# Reshaping a nanobody against a helix-turn-helix domain protein

The nanobody covered a mixed surface on its target, a helix-turn-helix domain protein. A loop and a neighboring helix offered leucine, proline and arginine side chains, while a nearby strand offered two tyrosines and backbone groups free to hydrogen bond.

Target sequence: MNGELFHAAKANAGKGDPASAETAQLFDNKKNNAKAIAMKVVRCLHQHQQGLPATLIARAIREPRENVRPRCSDLVRDGICVKHPTQRYYNENKKPERIYVLKIHYERLYND

Starting nanobody: QVQLVESGGGLVQAGGSLRLSCAASGFTFSIFYAYWYRQAPGKEREWVAAISLVDGSTRYADSVKGRFTISRDNAKNTVYLQMNSLKPEDTAVYYCNVGNSATPGGPNSYWGQGTQVTVSA

Structure prediction before any mutation:
């Protein structure tokens, strides 16, 4: 029943279960936080037209990386961002991270 | 056609000041960090200062805290090192390093040619 993880409690909609209501409230709060973080990510990338990795976005908007990285993936899935095709950020452990670029900036970088 | 142009080195008496500059051009990708390193004769290259080109935060080696200030002018793609209260121990070739790596020496990490700073007693 998880084609709609949203309202999983709705599969039991006839119950009126308080635990189901608390679960829906926590999910709604998590969804609202995700939107807020995604907006911060977009605003940050507007100011960094060549792109940033999730680690540096997280520092700039003062959010945990574990909350930022999924928003970057969401923005790519939704066509708002692209991942830089060739450049990487190498973190303090020398591991590569993808660089996220707003699609509106992408044509300038990729096609120029 | 990445270019780093360093300037500002020279001879100065102890207690004096110098300002180093590192102007970057030709980059087609994000530059995330800038660093100053130095290497004295017969010694290993050592880190001096770092700045995030994203948020401006800075870090310094203990030996220079309170005396050196790293800064940036993103509009000019230039990083600076203001060196005050110079000591003979600060004598070294100073190198800037910029790139998209949190550590120098990565694939998209570039070094300047270095500029000599000599501090006389």
């Amino acid at each position: 029943m998880n084609g709609e993880l949203f309202h999983a409690a709705k599969a039991n909609a006839g119950k009126g279960d308080p635990a189901s209501a608390e679960t829906a409230q926590l999910f709604d709060n998590k969804k609202n936080n995700a939107k807020a973080i995604a907006m911060k990510v977009v605003r940050c990338l507007h100011q960094h037209q060549q792109g940033l990795p999730a680690t540096l976005i997280a520092r700039a908007i003062r959010e945990p990386r574990e909350n930022v990285r999924p928003r970057c993936s969401d923005l790519v899935r939704d066509g708002i961002c692209v991942k830089h095709p060739t450049q990487r950020y190498y973190n303090e452990n020398k591991k590569p991270e993808r660089i996220y670029v707003l699609k509106i900036h992408y044509e300038r970088l990729y096609n120029d | 056609q990445v270019q780093l142009v360093e300037s500002g080195g020279g001879l100065v008496q102890a207690g004096g000041s110098l300002r180093l500059s590192c102007a970057a051009s030709g980059f087609t990708f994000s530059i995330f960090y800038a660093y100053w390193y130095r290497q004295a004769p017969g010694k290993e290259r050592e880190w001096v200062a770092a700045i995030s080109l994203v948020d401006g935060s800075t870090r310094y080696a203990d030996s220079v805290k309170g005396r050196f200030t790293i800064s940036r002018d993103n509009a000019k793609n230039t990083v600076y090192l203001q060196m005050n209260s110079l000591k003979p121990e600060d004598t070294a070739v100073y190198y800037c390093n910029v790139g998209n790596s949190a550590t120098p020496g990565g694939p998209n990490s570039y070094w300047g040619q270095g500029t000599q700073v000599t501090v006389s007693a």

Residues are numbered sequentially along each chain, not by an antibody scheme. Nothing was measured in a lab: structures and outcomes alike were computed.

The binder's CDR1 lay against the target's Q50–P53 loop and reached L56, R59, Q87, Y89 and I99. CDR2 touched target H48 and L52, and CDR3 ran along target R88–E92. Each round substituted binder residues in the parent, the best design up to that point, and was judged against it.

## Round 1: F29->T + S101->W + P107->W

Binder F29 rested against target Q87, while P107 leaned on target Y90 and S101 only grazed it. The predicted verdict on binding was strongly unfavorable, and the parent stayed. No reliable binding arrangement emerged. Two tryptophans may have been too bulky beside Y90, though their effect could not be separated from that of F29->T.

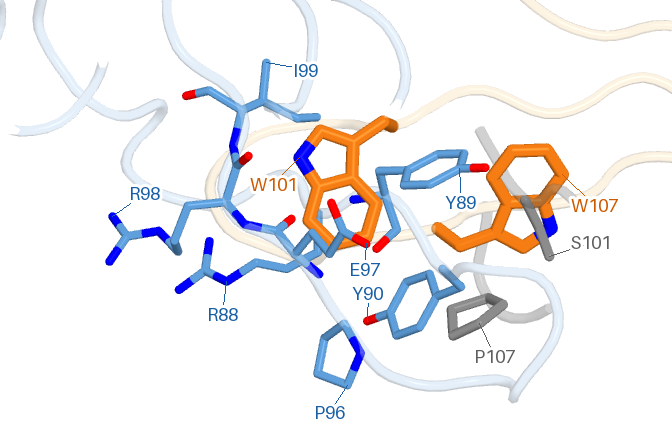
P107->W and S101->W overlaid on the parent's pose near target Y89 and Y90, with old side chains gray, new ones orange and target residues blue. Throughout, dashed lines are the polar contacts of just the one model drawn; the description keeps to bonds found in a majority of the models.

## Round 2: S101->M + A102->P + N108->Y

Binder A102 shared a backbone hydrogen bond with target Y90 and touched N91 and E92. S101 brushed target Y90, and N108 brushed Q87 and R88. The modelled interface was plausibly less stable, so the variant was dropped. Its position on the target was uncertain. Proline lacks an amide hydrogen and restricts the backbone, which could have disturbed the pairing with Y90.

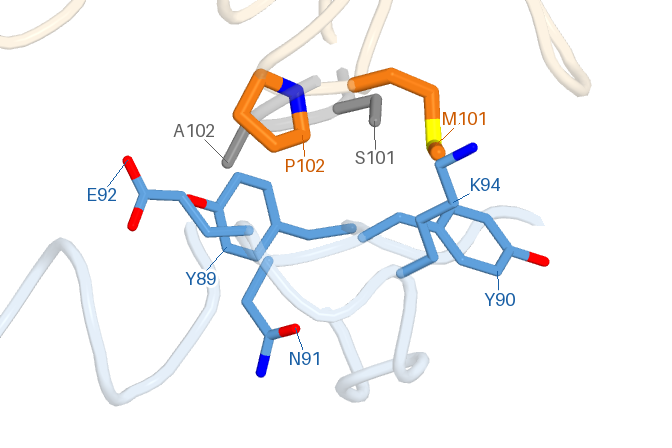
A102->P and S101->M beside target Y90, N91 and E92.

## Round 3: V54->L + A102->K

Binder V54 contacted target H48 and L52, and A102 was paired with the target strand. I'd call this a heavy loser for predicted binding, and it was not kept. The complex could not be modelled with confidence. Lysine might seem a natural partner for target E92, but a long chain may not have fitted where a methyl group sat. The leucine could also have contributed.

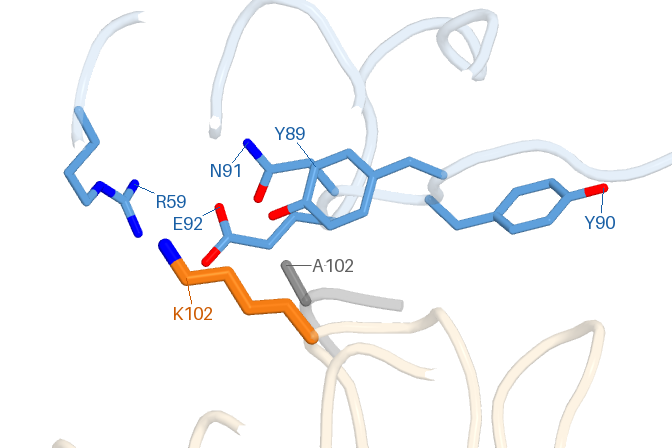
A102->K with target Y89, Y90, N91 and E92.

## Round 4: S30->A + Y33->S + N100->S

Binder S30 hydrogen bonded with target Q50 and G51. Y33 bonded to target R59 and lay against Y89, while N100 bonded to the backbone of target R88 and Y90. This variant was predicted to be less able to bind, and the parent stood. A30 merely touched Q50, S33 made no lasting contact, and S100 kept only the Y90 bond. The cost probably came from some combination of these losses.

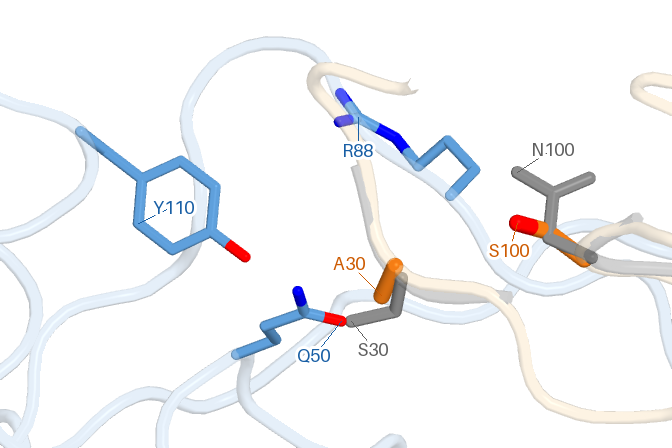
N100->S and S30->A near target Q50 and R88, with the old binder overlaid on the new pose.

## Round 5: S52->N + N100->S

Binder S52 had no persistent contact, while N100 held the backbone of target R88 and Y90. Placed in the parent, the pair shifted predicted binding favorably, and this variant became the new parent.

S100 kept both hydrogen bonds, and N52 lightly touched target L56 and R59. Elsewhere, binder D55 gained a salt bridge to target R59, S30 a backbone hydrogen bond to target Q87, and A102 a contact with target Y89. The loops may have settled more snugly, though neither substitution could be credited alone. Serine at 100 was evidently tolerable, which pointed toward positions 30 and 33 for round 4's loss.

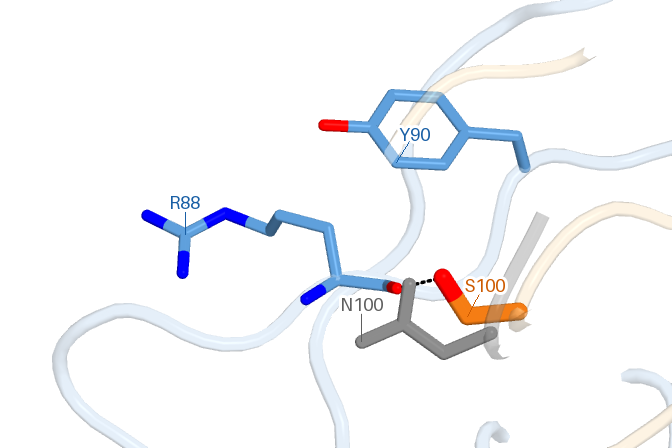
N100->S beside target R88 and Y90, with the old binder overlaid on the new pose.

## Round 6: F29->M + S57->Q + T103->K

Binder F29 touched target Q87, S57 skimmed target R59, and T103 sat against target E92 and K94. The computed result was much weaker binding, leaving the parent in place. There was no dependable pose to inspect. Lysine at 103 could have been repelled by K94 despite the nearby E92, but that is only one possible cause.

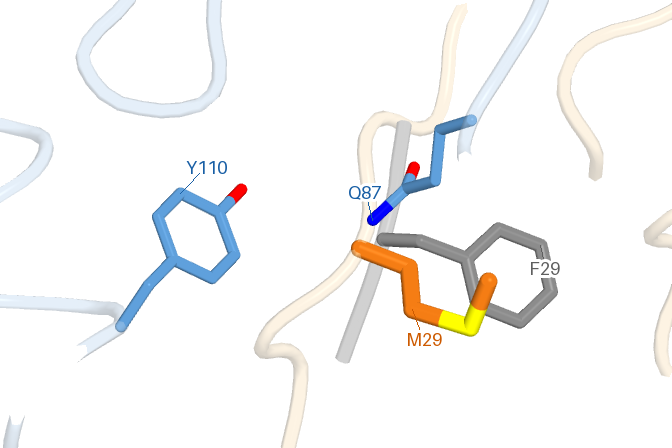
F29->M near target Q87 and Y110.

## Round 7: G26->I + F27->L + F32->L

Binder G26 and F27 made no regular contact, whereas F32 nestled among target L52, P53, L56, Y89 and I99. The verdict on predicted binding was sharply negative, and the substitutions were discarded. The binder found no convincing placement. Leucine is hydrophobic too, but it probably could not fill that patch as a broad, flat ring did.

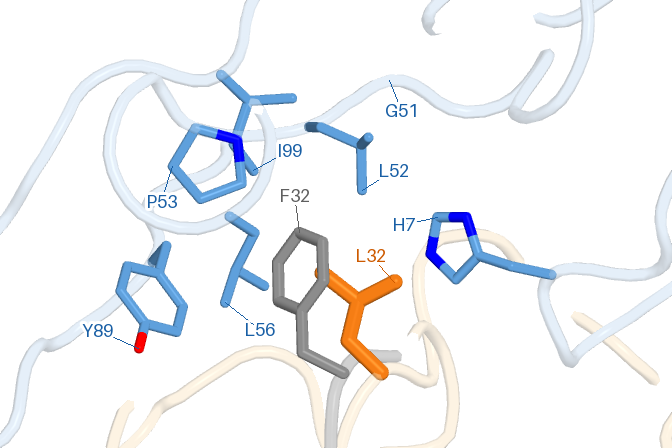
F32->L overlaid on the parent's pose among target L52, P53, L56, Y89 and I99.

## Round 8: F29->Y + F32->T

Binder F29 lay on target Q87, and F32 occupied the hydrophobic patch. The predicted interface was plausibly far less stable, so the parent remained. No trustworthy complex resulted. A small, polar threonine would likely have left much of the patch uncovered, although the added hydroxyl at 29 could not be ruled out.

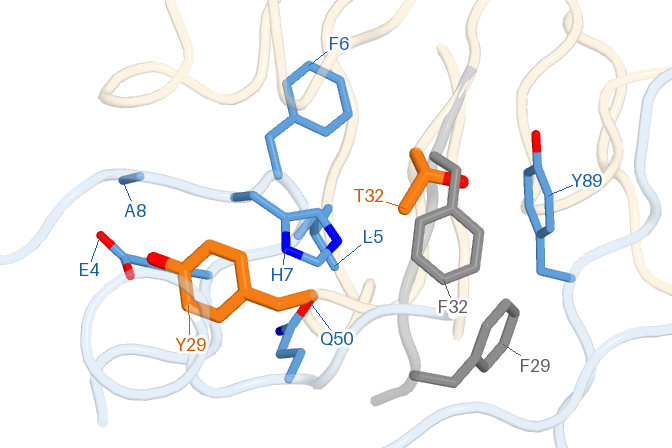
F32->T and F29->Y overlaid on the parent's pose, with target residues including H7, Q50 and Y89.

## Round 9: F27->W + A102->H

Binder F27 did not consistently reach the target. A102 paired with target Y90, surrounded by Y89, N91 and E92. By prediction, I'd count this a major loser for binding, and it went no further. The docking was unresolved. Histidine may have crowded the backbone pairing, or tryptophan may have altered the shape of CDR1.

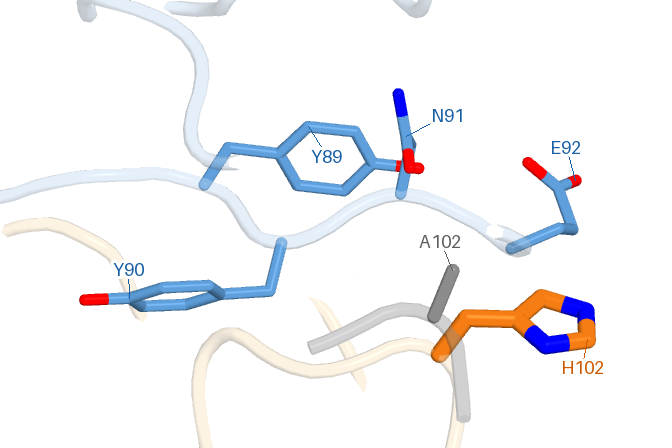
A102->H amid target Y89, Y90, N91 and E92.

## Round 10: F27->L + S57->I + S101->Y

Binder F27 lacked a stable contact, and S57 and S101 just brushed target R59 and Y90, respectively. The variant was expected to be far less able to bind and was set aside. No clear pose was obtained, and the parent's sparse contacts at these positions did not explain so large a drop.

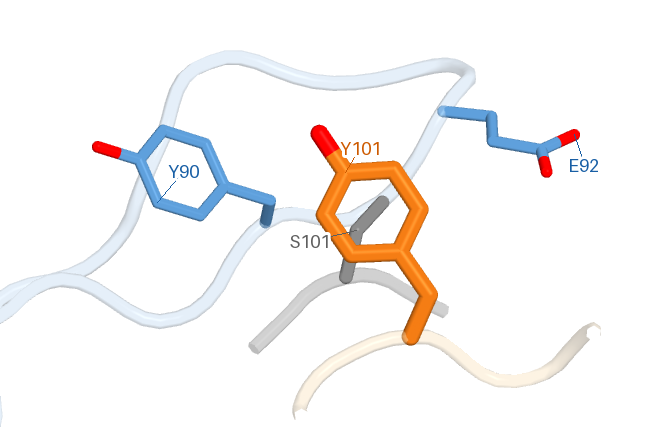
S101->Y near target Y90 and E92.

## Round 11: F32->V + P107->I

Binder F32 filled the patch between target L52 and Y89, and P107 rested on target Y90. These substitutions shifted predicted binding steeply downward, so the parent was retained. The binder's placement became unreliable. Valine probably reached too little of the patch, and removing proline may also have loosened CDR3.

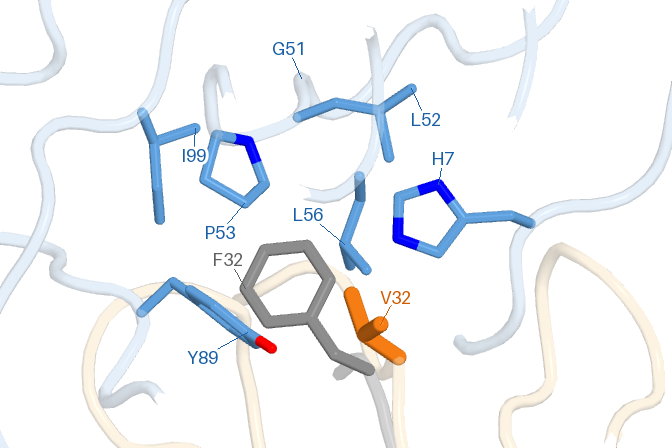
F32->V overlaid on the parent's pose by target L52, P53, L56 and Y89.

## Round 12: F32->L + D55->R + S100->H

Binder F32 covered the hydrophobic patch, D55 formed a salt bridge with target R59, and S100 bonded to the backbone of target R88 and Y90. Binding was computed to be far weaker, and nothing was carried forward. No credible arrangement appeared. Arginine at 55 would have faced a like charge, while the other substitutions disturbed two more contact sites, so any of the three could have been responsible.

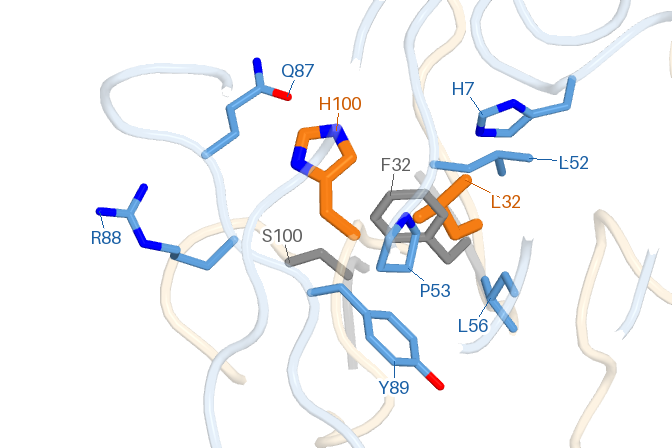
F32->L and S100->H overlaid on the parent's pose near target L52, L56, R88 and Y89.

## Round 13: S30->T + V54->H + N108->D

Binder S30 hydrogen bonded with target Q50, G51 and Q87. V54 touched target L52, and N108 grazed target R88 and Y90. The predicted verdict was very unfavorable, and the parent held. The geometry of the complex was in doubt. Polar histidine may have suited L52 poorly, and any attraction between the new aspartate and R88 was apparently not enough.

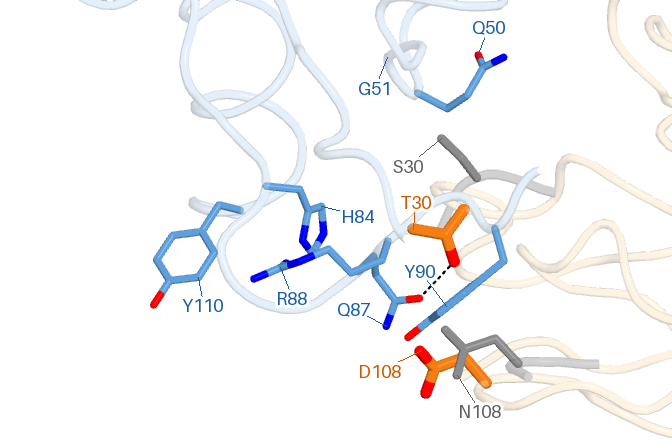
S30->T and N108->D with target Q50, G51, Q87 and R88.

## Round 14: T103->S + P107->L

Binder T103 contacted target E92 and K94, and P107 contacted target Y90. The computed interface was plausibly less stable, and the pair was rejected. The binder shifted, with L107 still on Y90 but S103 hardly reaching E92 and K94. Binder Y33 gained a hydrogen bond to target Y89, and V54 a contact with target L56. These gains seemingly did not offset losing threonine's methyl group, proline's rigidity or both.

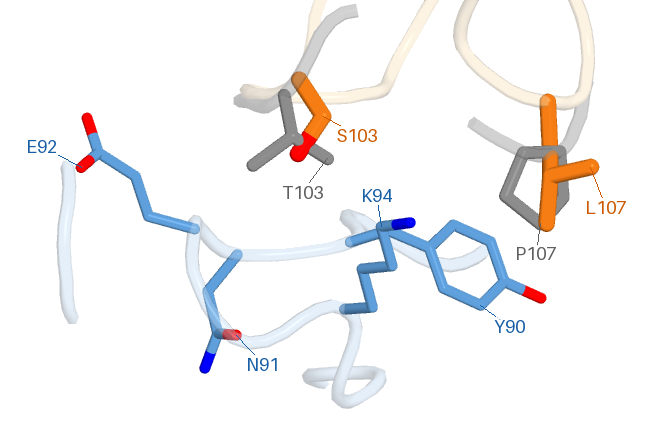
T103->S and P107->L beside target Y90, E92 and K94.

## Round 15: S30->T + I31->W

Binder S30 made hydrogen bonds to target Q50, G51 and Q87, while I31 had no enduring contact. I'd call the pair a loser for predicted binding, so the parent continued. T30 pressed against target Q50 and I99 without those bonds, W31 only skimmed Q50, and binder F32 gained a contact with target G51. Threonine retains a hydroxyl, but its branch may have crowded this spot, and the tryptophan added little contact.

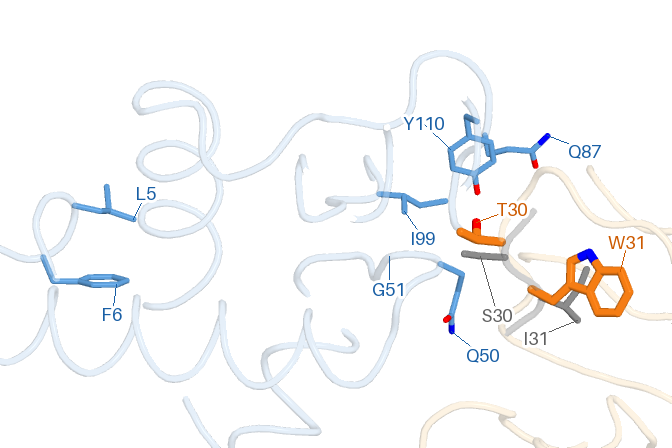
S30->T and I31->W near target Q50, G51, Q87 and I99.

## Round 16: I31->S + Y33->F

Binder I31 made no consistent contact, and Y33 lay against target Y89. The variant was predicted to be much less able to bind and was not adopted.

The pose moved: F33 touched target L56 and Y89, and S31 grazed target Q50. Binder F27 reached target L109 and F29 reached target Q50 and H84, but S30 lost its bond to target Q87. The tyrosine hydroxyl or the isoleucine may have helped position CDR1, although the contacts did not account for the size of the loss.

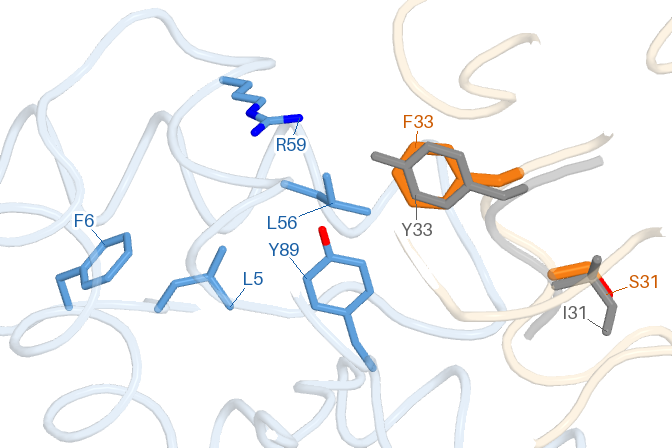
Y33->F and I31->S with target L56, R59 and Y89.

## Round 17: A102->G + N108->G

Binder A102 paired with target Y90 and touched Y89, N91 and E92. N108 lightly met target R88 and Y90. Introduced into the parent, the glycines shifted predicted binding very unfavorably and were dropped. No well-defined complex was found. Removing alanine's methyl group would have cost packing, and two glycines may have left CDR3 too flexible.

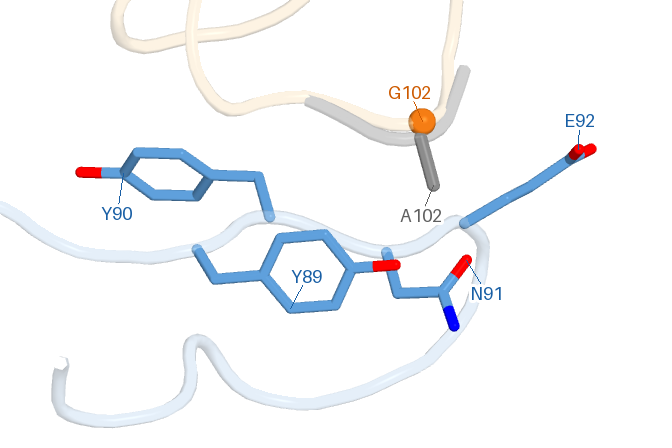
A102->G beside target Y89, Y90, N91 and E92.

## Round 18: L53->T + A102->M

Binder L53 had no sustained contact, while A102 sat against the target's Y89–E92 stretch. The calculation gave much weaker binding, and the parent was kept. Again the pose was uncertain. Five different replacements for A102 had now appeared in poorer variants, suggesting a close fit for alanine, although each had come with other substitutions.

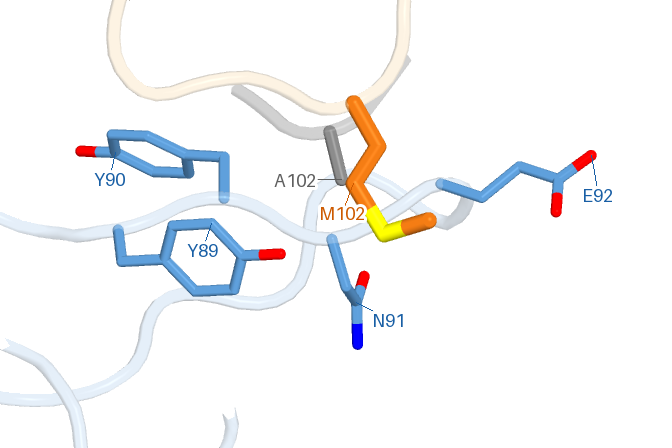
A102->M with target Y89, Y90, N91 and E92.

## Round 19: F29->A + S30->G + V54->I

Binder F29 rested on target Q87, S30 hydrogen bonded with target Q50, G51 and Q87, and V54 touched target L52. The predicted verdict on binding was favorable, and this variant became the parent.

A29 contacted target Q87 and Y110, G30 just brushed target Q87 and I99, and I54 stayed on L52. The serine's hydrogen bonds were therefore dispensable in this combination. Smaller residues may have let CDR1 settle differently, while isoleucine preserved valine's branched, hydrophobic character. The three contributions could not be separated.

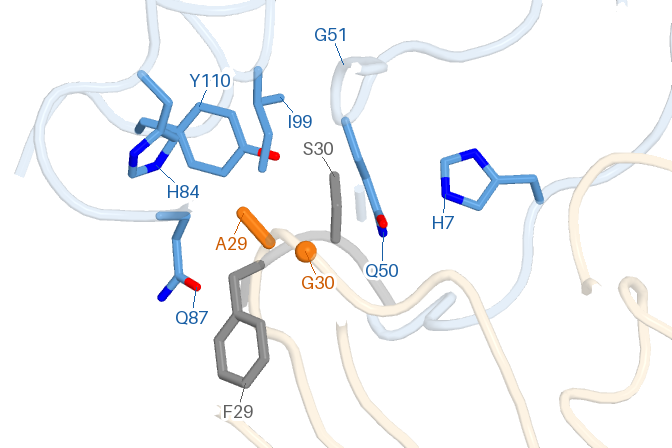
F29->A and S30->G near target Q50, G51, Q87, I99 and Y110.

## The final design

The best design came from round 19 and carried F29->A + S30->G + S52->N + V54->I + N100->S.

Final nanobody: QVQLVESGGGLVQAGGSLRLSCAASGFTAGIFYAYWYRQAPGKEREWVAAINLIDGSTRYADSVKGRFTISRDNAKNTVYLQMNSLKPEDTAVYYCNVGSSATPGGPNSYWGQGTQVTVSA

It was predicted to bind far better than the start, with moderate confidence in the modelled interface. Among its unchanged residues, F27 now touched target Q50 and Y110, S57 hydrogen bonded to target R59, and N108 to target Q87.

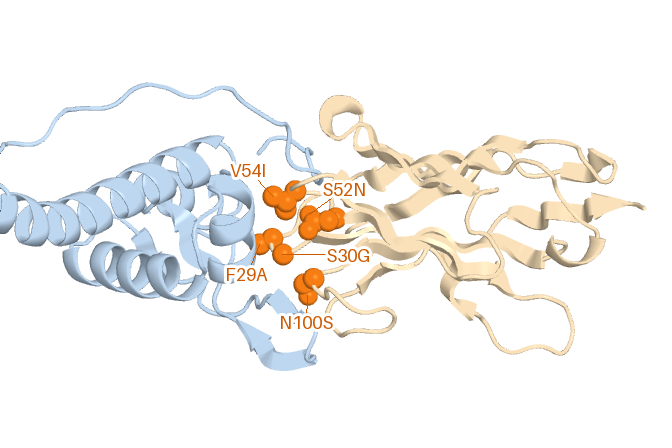
The whole final complex, with the target pale blue, the binder pale orange and side chains that differ from the start as orange spheres.

## What this target wants from a binder

The predictions favor phenylalanine at binder position 32, covering target L52, P53, L56, Y89 and I99, with Y33 alongside on Y89. They also favor backbone pairing with target Y90 through a small polar residue at 100 and alanine at 102, supported by T103 on target E92 and P107 on Y90.

Around these anchors, the favored design had very small residues at 29 and 30 and a branched hydrophobic one at 54 against target L52. It also had asparagine at 52, and an acidic D55 and polar S57 facing target R59.

The predictions discourage shrinking F32, replacing A102, adding bulk at 101 or 107, and placing positive charge opposite target R59. Because substitutions always came in groups, these preferences are inferences, firmest at 32 and 102, where varied replacements repeatedly accompanied weaker predicted binding.